# Mutating a minibinder against a bacterial DUF4180 protein

The starting design was a helical, 69-residue minibinder that lay with its second helix against the target, a bacterial DUF4180 domain-containing protein. All structures and changes in binding described here were computed, and none was measured.

Target sequence: MTLERSIIIAAEQALSIHSRGDIADAVGASFGSDGLVVTEDDVSKDFFVLSTGLAGELFQKFTNYRIPVAVVIKDFSSYGERFAELAREHATHPSVRFVHSTADAVEWLTSRSPA

Starting binder: GRVEITAKDLKERGLPSYLVYGVLALYEELDKDPQKFIDYLVKNNPFGMNKENFELTKRIFRELAREKN

Computed backbone of the complex, before any changes:
Amino acid sequence: MTLERSIIIAAEQALSIHSRGDIADAVGASFGSDGLVVTEDDVSKDFFVLSTGLAGELFQKFTNYRIPVAVVIKDFSSYGERFAELAREHATHPSVRFVHSTADAVEWLTSRSPA
Amino acid sequence: GRVEITAKDLKERGLPSYLVYGVLALYEELDKDPQKFIDYLVKNNPFGMNKENFELTKRIFRELAREKN
Repeated sequence: MTLERSIIIAAEQALSIHSRGDIADAVGASFGSDGLVVTEDDVSKDFFVLSTGLAGELFQKFTNYRIPVAVVIKDFSSYGERFAELAREHATHPSVRFVHSTADAVEWLTSRSPA
Repeated sequence: GRVEITAKDLKERGLPSYLVYGVLALYEELDKDPQKFIDYLVKNNPFGMNKENFELTKRIFRELAREKN
């Protein structure tokens, strides 16, 4: 049996994160993969309002299932200081990262060593 | 009453870093009132926290409210 692993690009899988229900769909699509790449175009504005809990729930769920997630944001300061603090603190985090391009996201997810 | 709680306060007590800034943002929207925050969290669980993090978050805010009052 040959196991194939791949990085899930949200836009290529028609995944969006607008509500808590969408998070379950994203987890389902990403299960068994090398990780998920989400861009600022794939999420609702509520994702960046951290008090809504949408971003936190995404990260909690993906961390719980041990699926790494990369969030692609052109400019971390675009969505307020609380978001910028989160993004800067997670630029080198082992399982949840904010990066500036899809290329950087794929490079990180590809470089991870399987256990 | 208002209680000043920082990112450092939450991290030192074990709250995962990816939850810290959302929790603080919500806490600030609830007038930095620990009981109001706990009540809101219990009613809504806006972060979809698992049982461990949910109980941890409630405990942290109760402890900080007691210590800083």

On helix 2, the binder's Y18 rested against target F59, Q60, T63 and H90, while its Y21 lay against target E85, L86 and E89. Salt bridges joined binder K11 to target E89 and binder E28 to target R82. Farther along the chain, a binder loop brought F47 onto target G53.

Each variant was made from the best design so far, called the template, and compared with it.

## G to Y at position 22

Binder G22, in helix 2, only grazed target L50 and S51. With tyrosine there, predicted affinity was far lower. The variant could not be placed on the target with confidence, so its contacts are unknown. The helix probably sat too close to the target to admit a large ring.

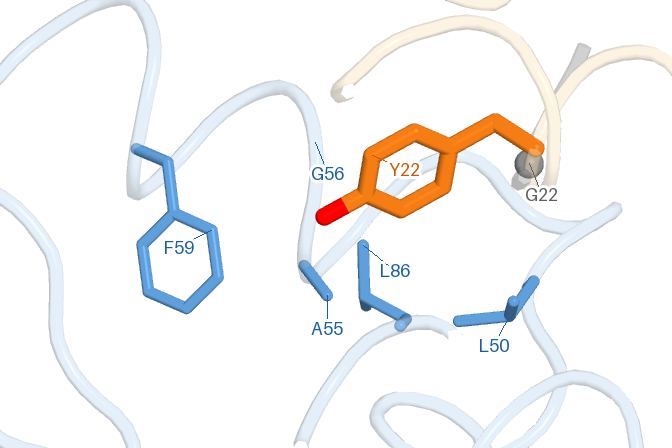
G to Y at position 22, with the old residue in gray, the new one in orange, and target L50, A55, G56, F59 and L86 in blue. In every panel, a dashed line is a polar contact in that particular model; the text follows the consensus of the predictions, so the two can differ.

## S to E at position 17

Binder S17, early in helix 2, hydrogen-bonded to target H90. The glutamate variant came out far behind in the prediction. Its carboxylate lay near target E89, and binder Y18 lost its hold on target F59 and T63 and its backbone bond to H90. Repulsion between like charges may have shifted the helix, at a cost that new contacts with target Q60 and L50 did not repay.

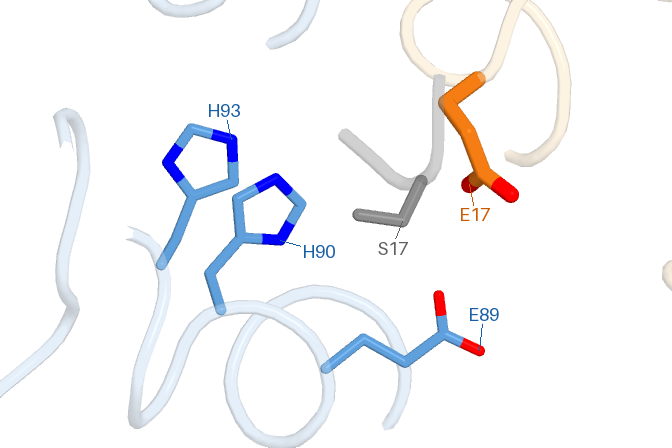
S to E at position 17, with target E89, H90 and H93.

## G to E at position 48

Binder G48, in the loop, made slight contact with target R20, E57, Q60 and K61. The mutation was expected to reduce affinity sharply. E48 formed a salt bridge with target R20, but binder S17 and Y18 lost their hydrogen bonds to target H90, and Y18 left target T63. The new attraction may have drawn the binder into a poorer overall fit.

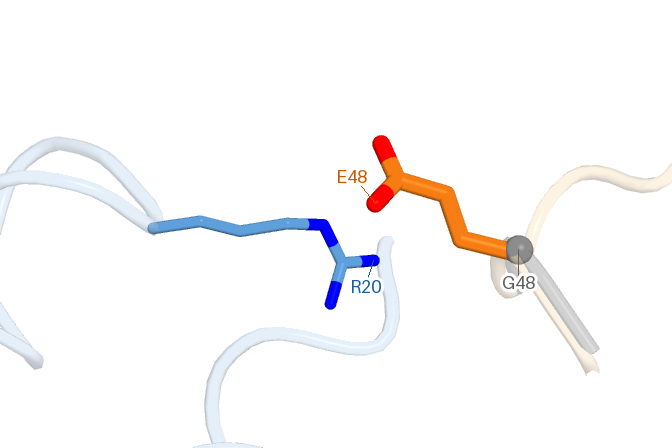
G to E at position 48 beside target R20, with the old binder overlaid on the new pose.

## F to N at position 47

The ring of binder F47 rested on target G53. Asparagine left predicted affinity about the same. N47 merely brushed the target, while packing shifted elsewhere: target R82, for example, gained binder Y21 and lost binder L24. Either the ring contributed little or these adjustments made up for it.

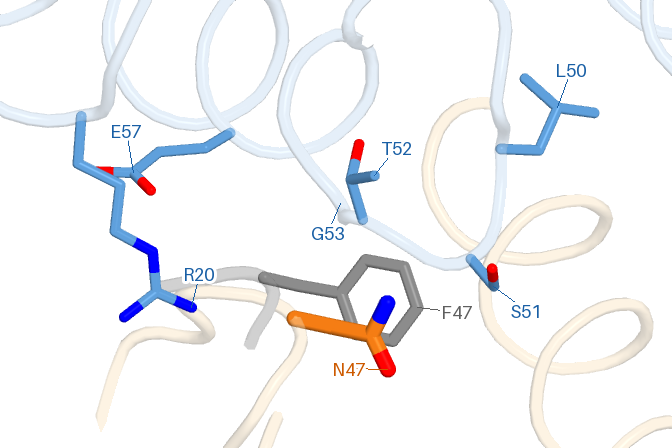
F to N at position 47, with target R20, L50, S51, T52, G53 and E57.

## Y to N at position 18

Binder Y18 lay against target F59, Q60, T63 and H90, and its backbone hydrogen-bonded to H90. Predicted affinity was much lower with asparagine. Of those partners, N18 kept only F59, although binder L19 now reached target Q60. A small polar amide was plausibly a poor match for this partly hydrophobic patch.

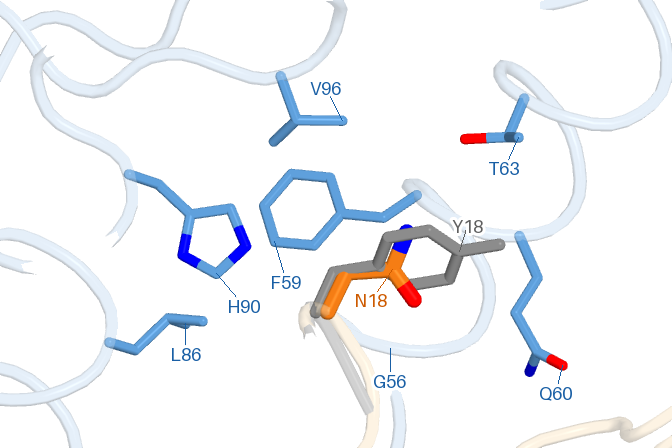
Y to N at position 18, with target G56, F59, Q60, T63, L86, H90 and V96.

## A to N at position 25

Binder A25, in helix 2, sat against target S51. The variant came out about level in the prediction. N25 instead leaned on target R82 and hydrogen-bonded to it, and binder Y21 also met R82. The new bond may only have repaid the cost of removing water from the amide.

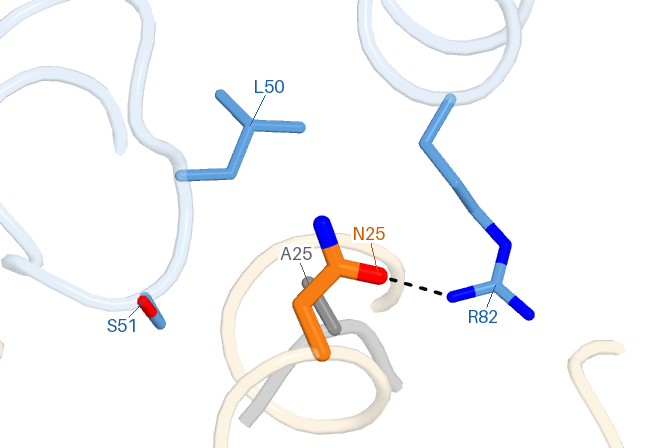
A to N at position 25, with target L50, S51 and R82.

## Y to P at position 18

The template still had Y18 against target F59, Q60, T63 and H90. Proline made no appreciable difference to predicted affinity. Like asparagine, it kept only target F59 while binder L19 gained target Q60, so the contacts do not explain the different outcomes. Proline is nonpolar and often fits near the start of a helix, which may have offset the loss of the aromatic ring.

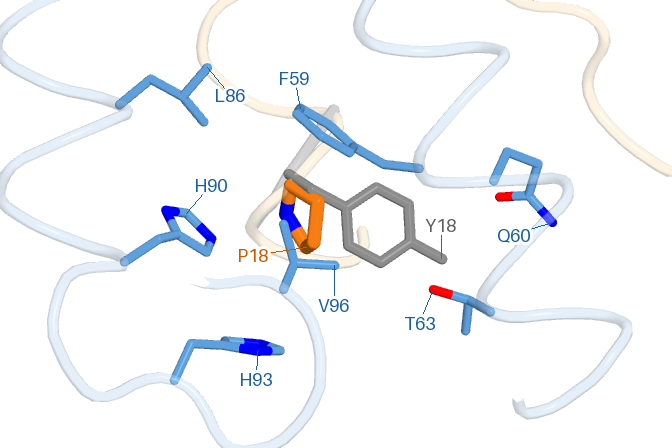
Y to P at position 18, with target F59, Q60, T63, L86, H90, H93 and V96.

## N to D at position 50

Binder N50, in the loop, lightly touched target Q60 and N64. Aspartate was expected to enhance affinity, and this variant became the template. D50 hydrogen-bonded to target N64 and, through its backbone, to target Q60. These bonds probably secured the loop against a polar part of the target helix.

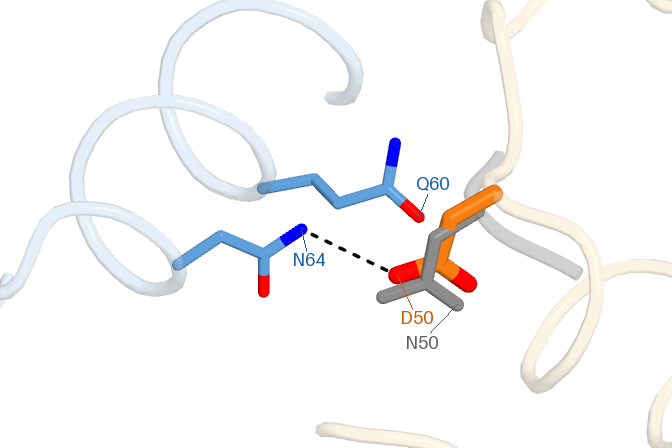
N to D at position 50, with target Q60 and N64.

## L to Y at position 24

Binder L24, in helix 2, lay against target R82. Predicted affinity was essentially unchanged with tyrosine, and leucine stayed. Y24 met the same arginine without adding a partner, suggesting that the larger side chain had little more to offer there.

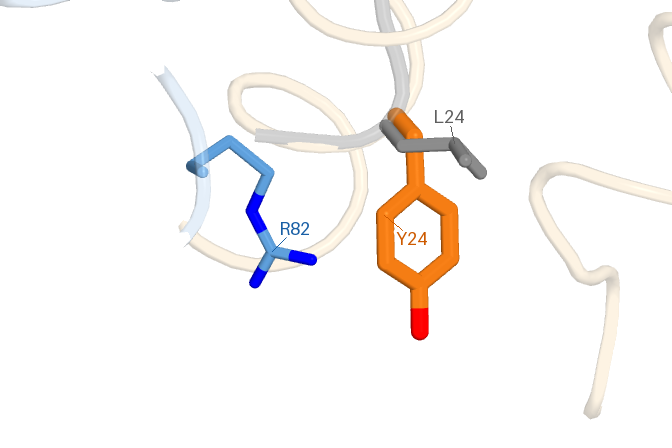
L to Y at position 24, with target R82.

## S to A at position 17

Binder S17 still hydrogen-bonded to target H90. The alanine variant roughly tied with the template in the prediction. A17 lost the bond and only skimmed target L86, E89 and H90. The bond therefore seemed dispensable, which points to charge or bulk as the earlier problem with glutamate.

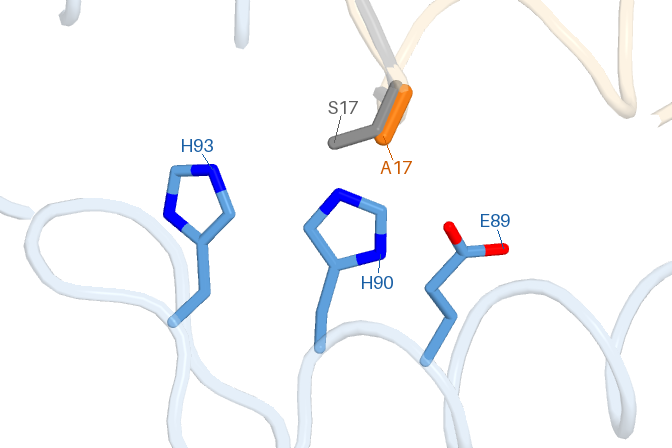
S to A at position 17, with target E89, H90 and H93.

## E to R at position 28

Binder E28, in helix 2, formed a salt bridge with target R82. Reversing the charge put the variant far behind in the prediction. R28 sat close to that arginine, which also lost its contact with binder L24. Exchanging attraction for repulsion was the likely cause.

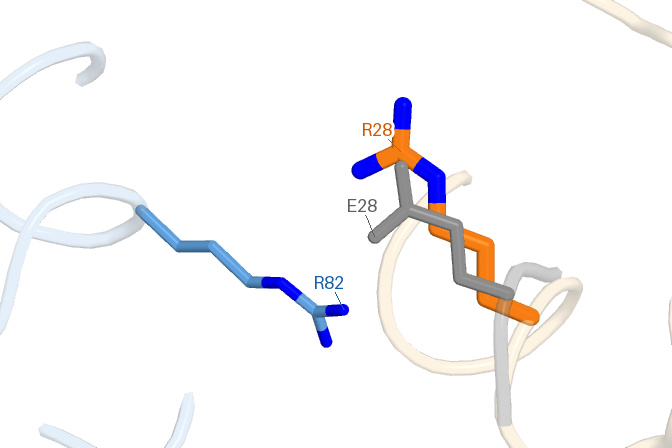
E to R at position 28, with target R82.

## D to R at position 50

Binder D50 hydrogen-bonded to target N64 and, by its backbone, to target Q60. Arginine was expected to leave affinity much as it was, so the template kept aspartate. R50 retained the backbone bond and rested against N64 without bonding to it. Since opposite charges fared alike, the earlier gain probably owed more to seating the loop than to negative charge.

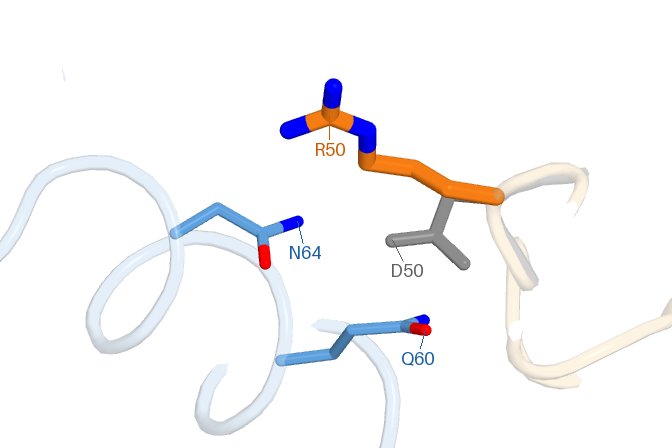
D to R at position 50, with target Q60 and N64.

## Y to F at position 18

In this template, binder Y18 touched target F59, Q60 and T63, with a backbone hydrogen bond to target H90. Removing its hydroxyl had little effect on predicted affinity. F18 preserved those contacts and also pressed against H90, so the hydroxyl appeared unnecessary.

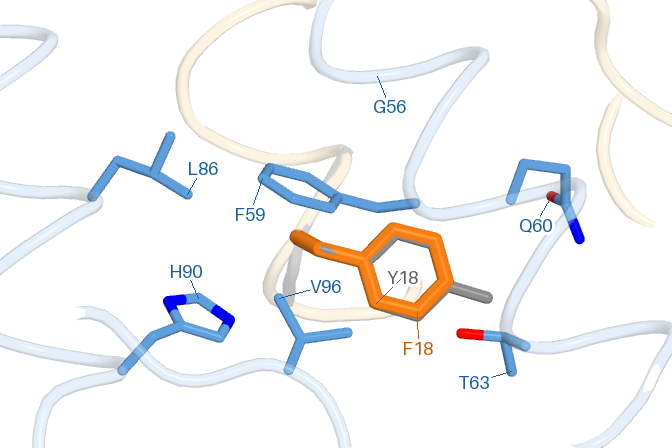
Y to F at position 18, with target G56, F59, Q60, T63, L86, H90 and V96.

## L to F at position 19

Binder L19, in helix 2, sat over target G56. Predicted affinity was higher with phenylalanine, which joined D50 in the template. F19 covered G56 and extended to target Q60. Glycine has no side chain and leaves an open patch on a helix, which the flat ring probably covered better than leucine had.

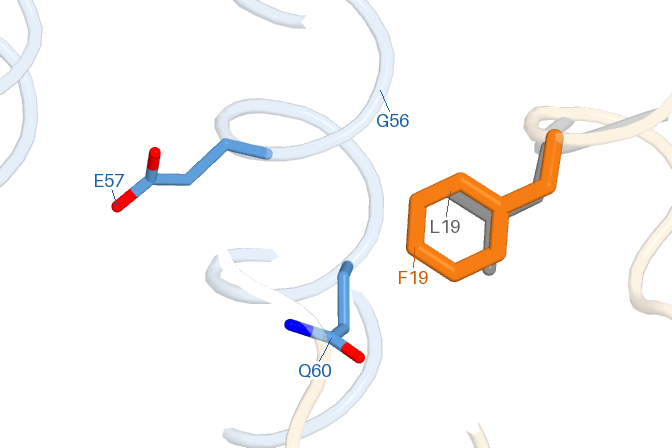
L to F at position 19, with target G56, E57 and Q60.

## L to Y at position 26

Binder L26, in helix 2, leaned on target S51. The mutation was expected to reduce affinity greatly. Y26 still met S51, and binder Y18 gained target G56, but binder L24 parted from target R82 and binder F47 from target G53. The longer, rigid side chain may have crowded its surroundings and disturbed both helix and loop.

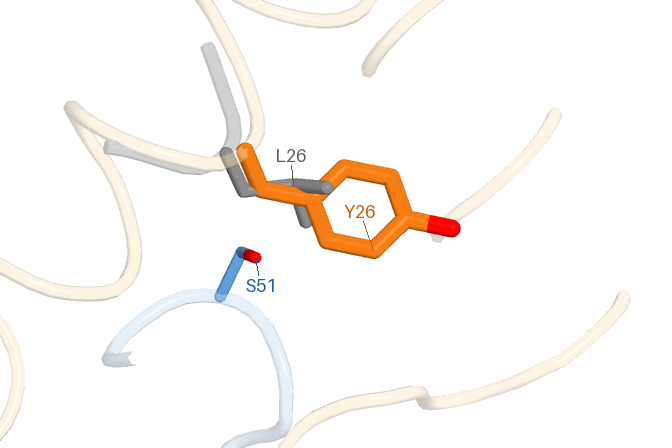
L to Y at position 26, with target S51.

## G to R at position 48

By now, the backbone of binder G48 hydrogen-bonded to target Q60. The arginine variant came out about even in the prediction. R48 kept that bond and lay against target E57 and the like-charged R20, while binder A25 lost target S51. Gains and penalties may have cancelled. Bulk alone thus seems an unlikely explanation for the glutamate result here, although the templates differed.

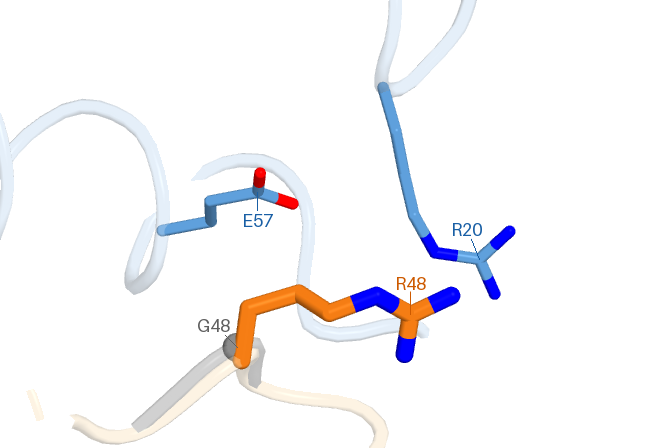
G to R at position 48, with target R20 and E57.

## F to M at position 47

Binder F47 still lay on target G53. With methionine, predicted affinity hardly moved, and the template was retained. M47 made the same contact. Together with the asparagine variant, this suggested a tolerant position.

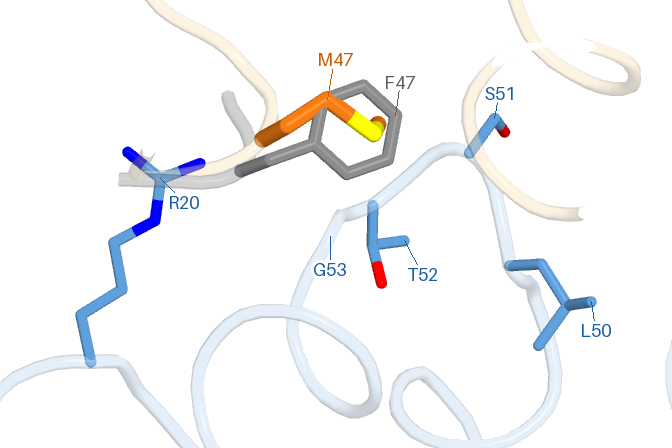
F to M at position 47, with target R20, L50, S51, T52 and G53.

## The final design

The best design carried two mutations, N to D at position 50 and L to F at position 19. Its predicted affinity was far higher than that of the starting design, and its interface was modelled with confidence.

Final binder: GRVEITAKDLKERGLPSYFVYGVLALYEELDKDPQKFIDYLVKNNPFGMDKENFELTKRIFRELAREKN

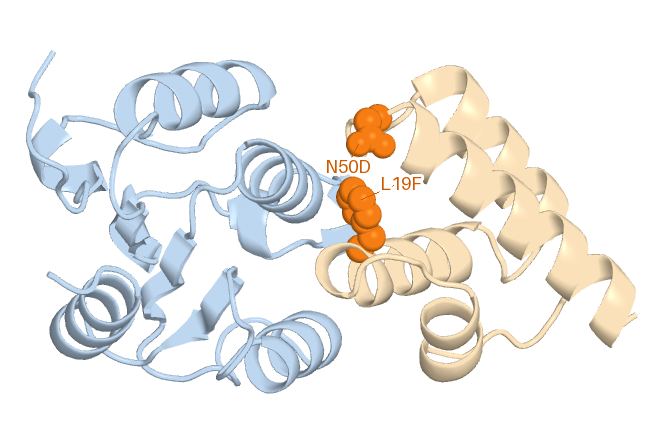
The whole final complex, with the target in pale blue, the binder in pale orange, and the side chains that differ from the start as orange spheres.

## What this target wants from a binder

The predictions favored a helix that set nonpolar side chains against target G56, F59 and Q60. Phenylalanine was preferred to leucine at binder position 19. Position 18 accepted tyrosine, phenylalanine or proline, but not asparagine. At position 28, glutamate was strongly favored over arginine opposite target R82. Binder Y21 spanned target R82, E85, L86 and E89, while binder K11, E29 and N53 made polar contacts with target E89, S51 and Q60, respectively. These four binder residues were never mutated, so their importance is inferred from structure alone.

In the loop, the predictions favored aspartate or arginine at position 50, each with a backbone bond to target Q60 and a contact with target N64. Binder positions 24, 25 and 47 tolerated the substitutions tried, and either serine or alanine served at 17.

The predictions argued against tyrosine at binder positions 22 and 26, where space seemed limited, and against glutamate at 17, beside target E89. They also disfavored glutamate at 48, where a new salt bridge came with lost contacts on helix 2.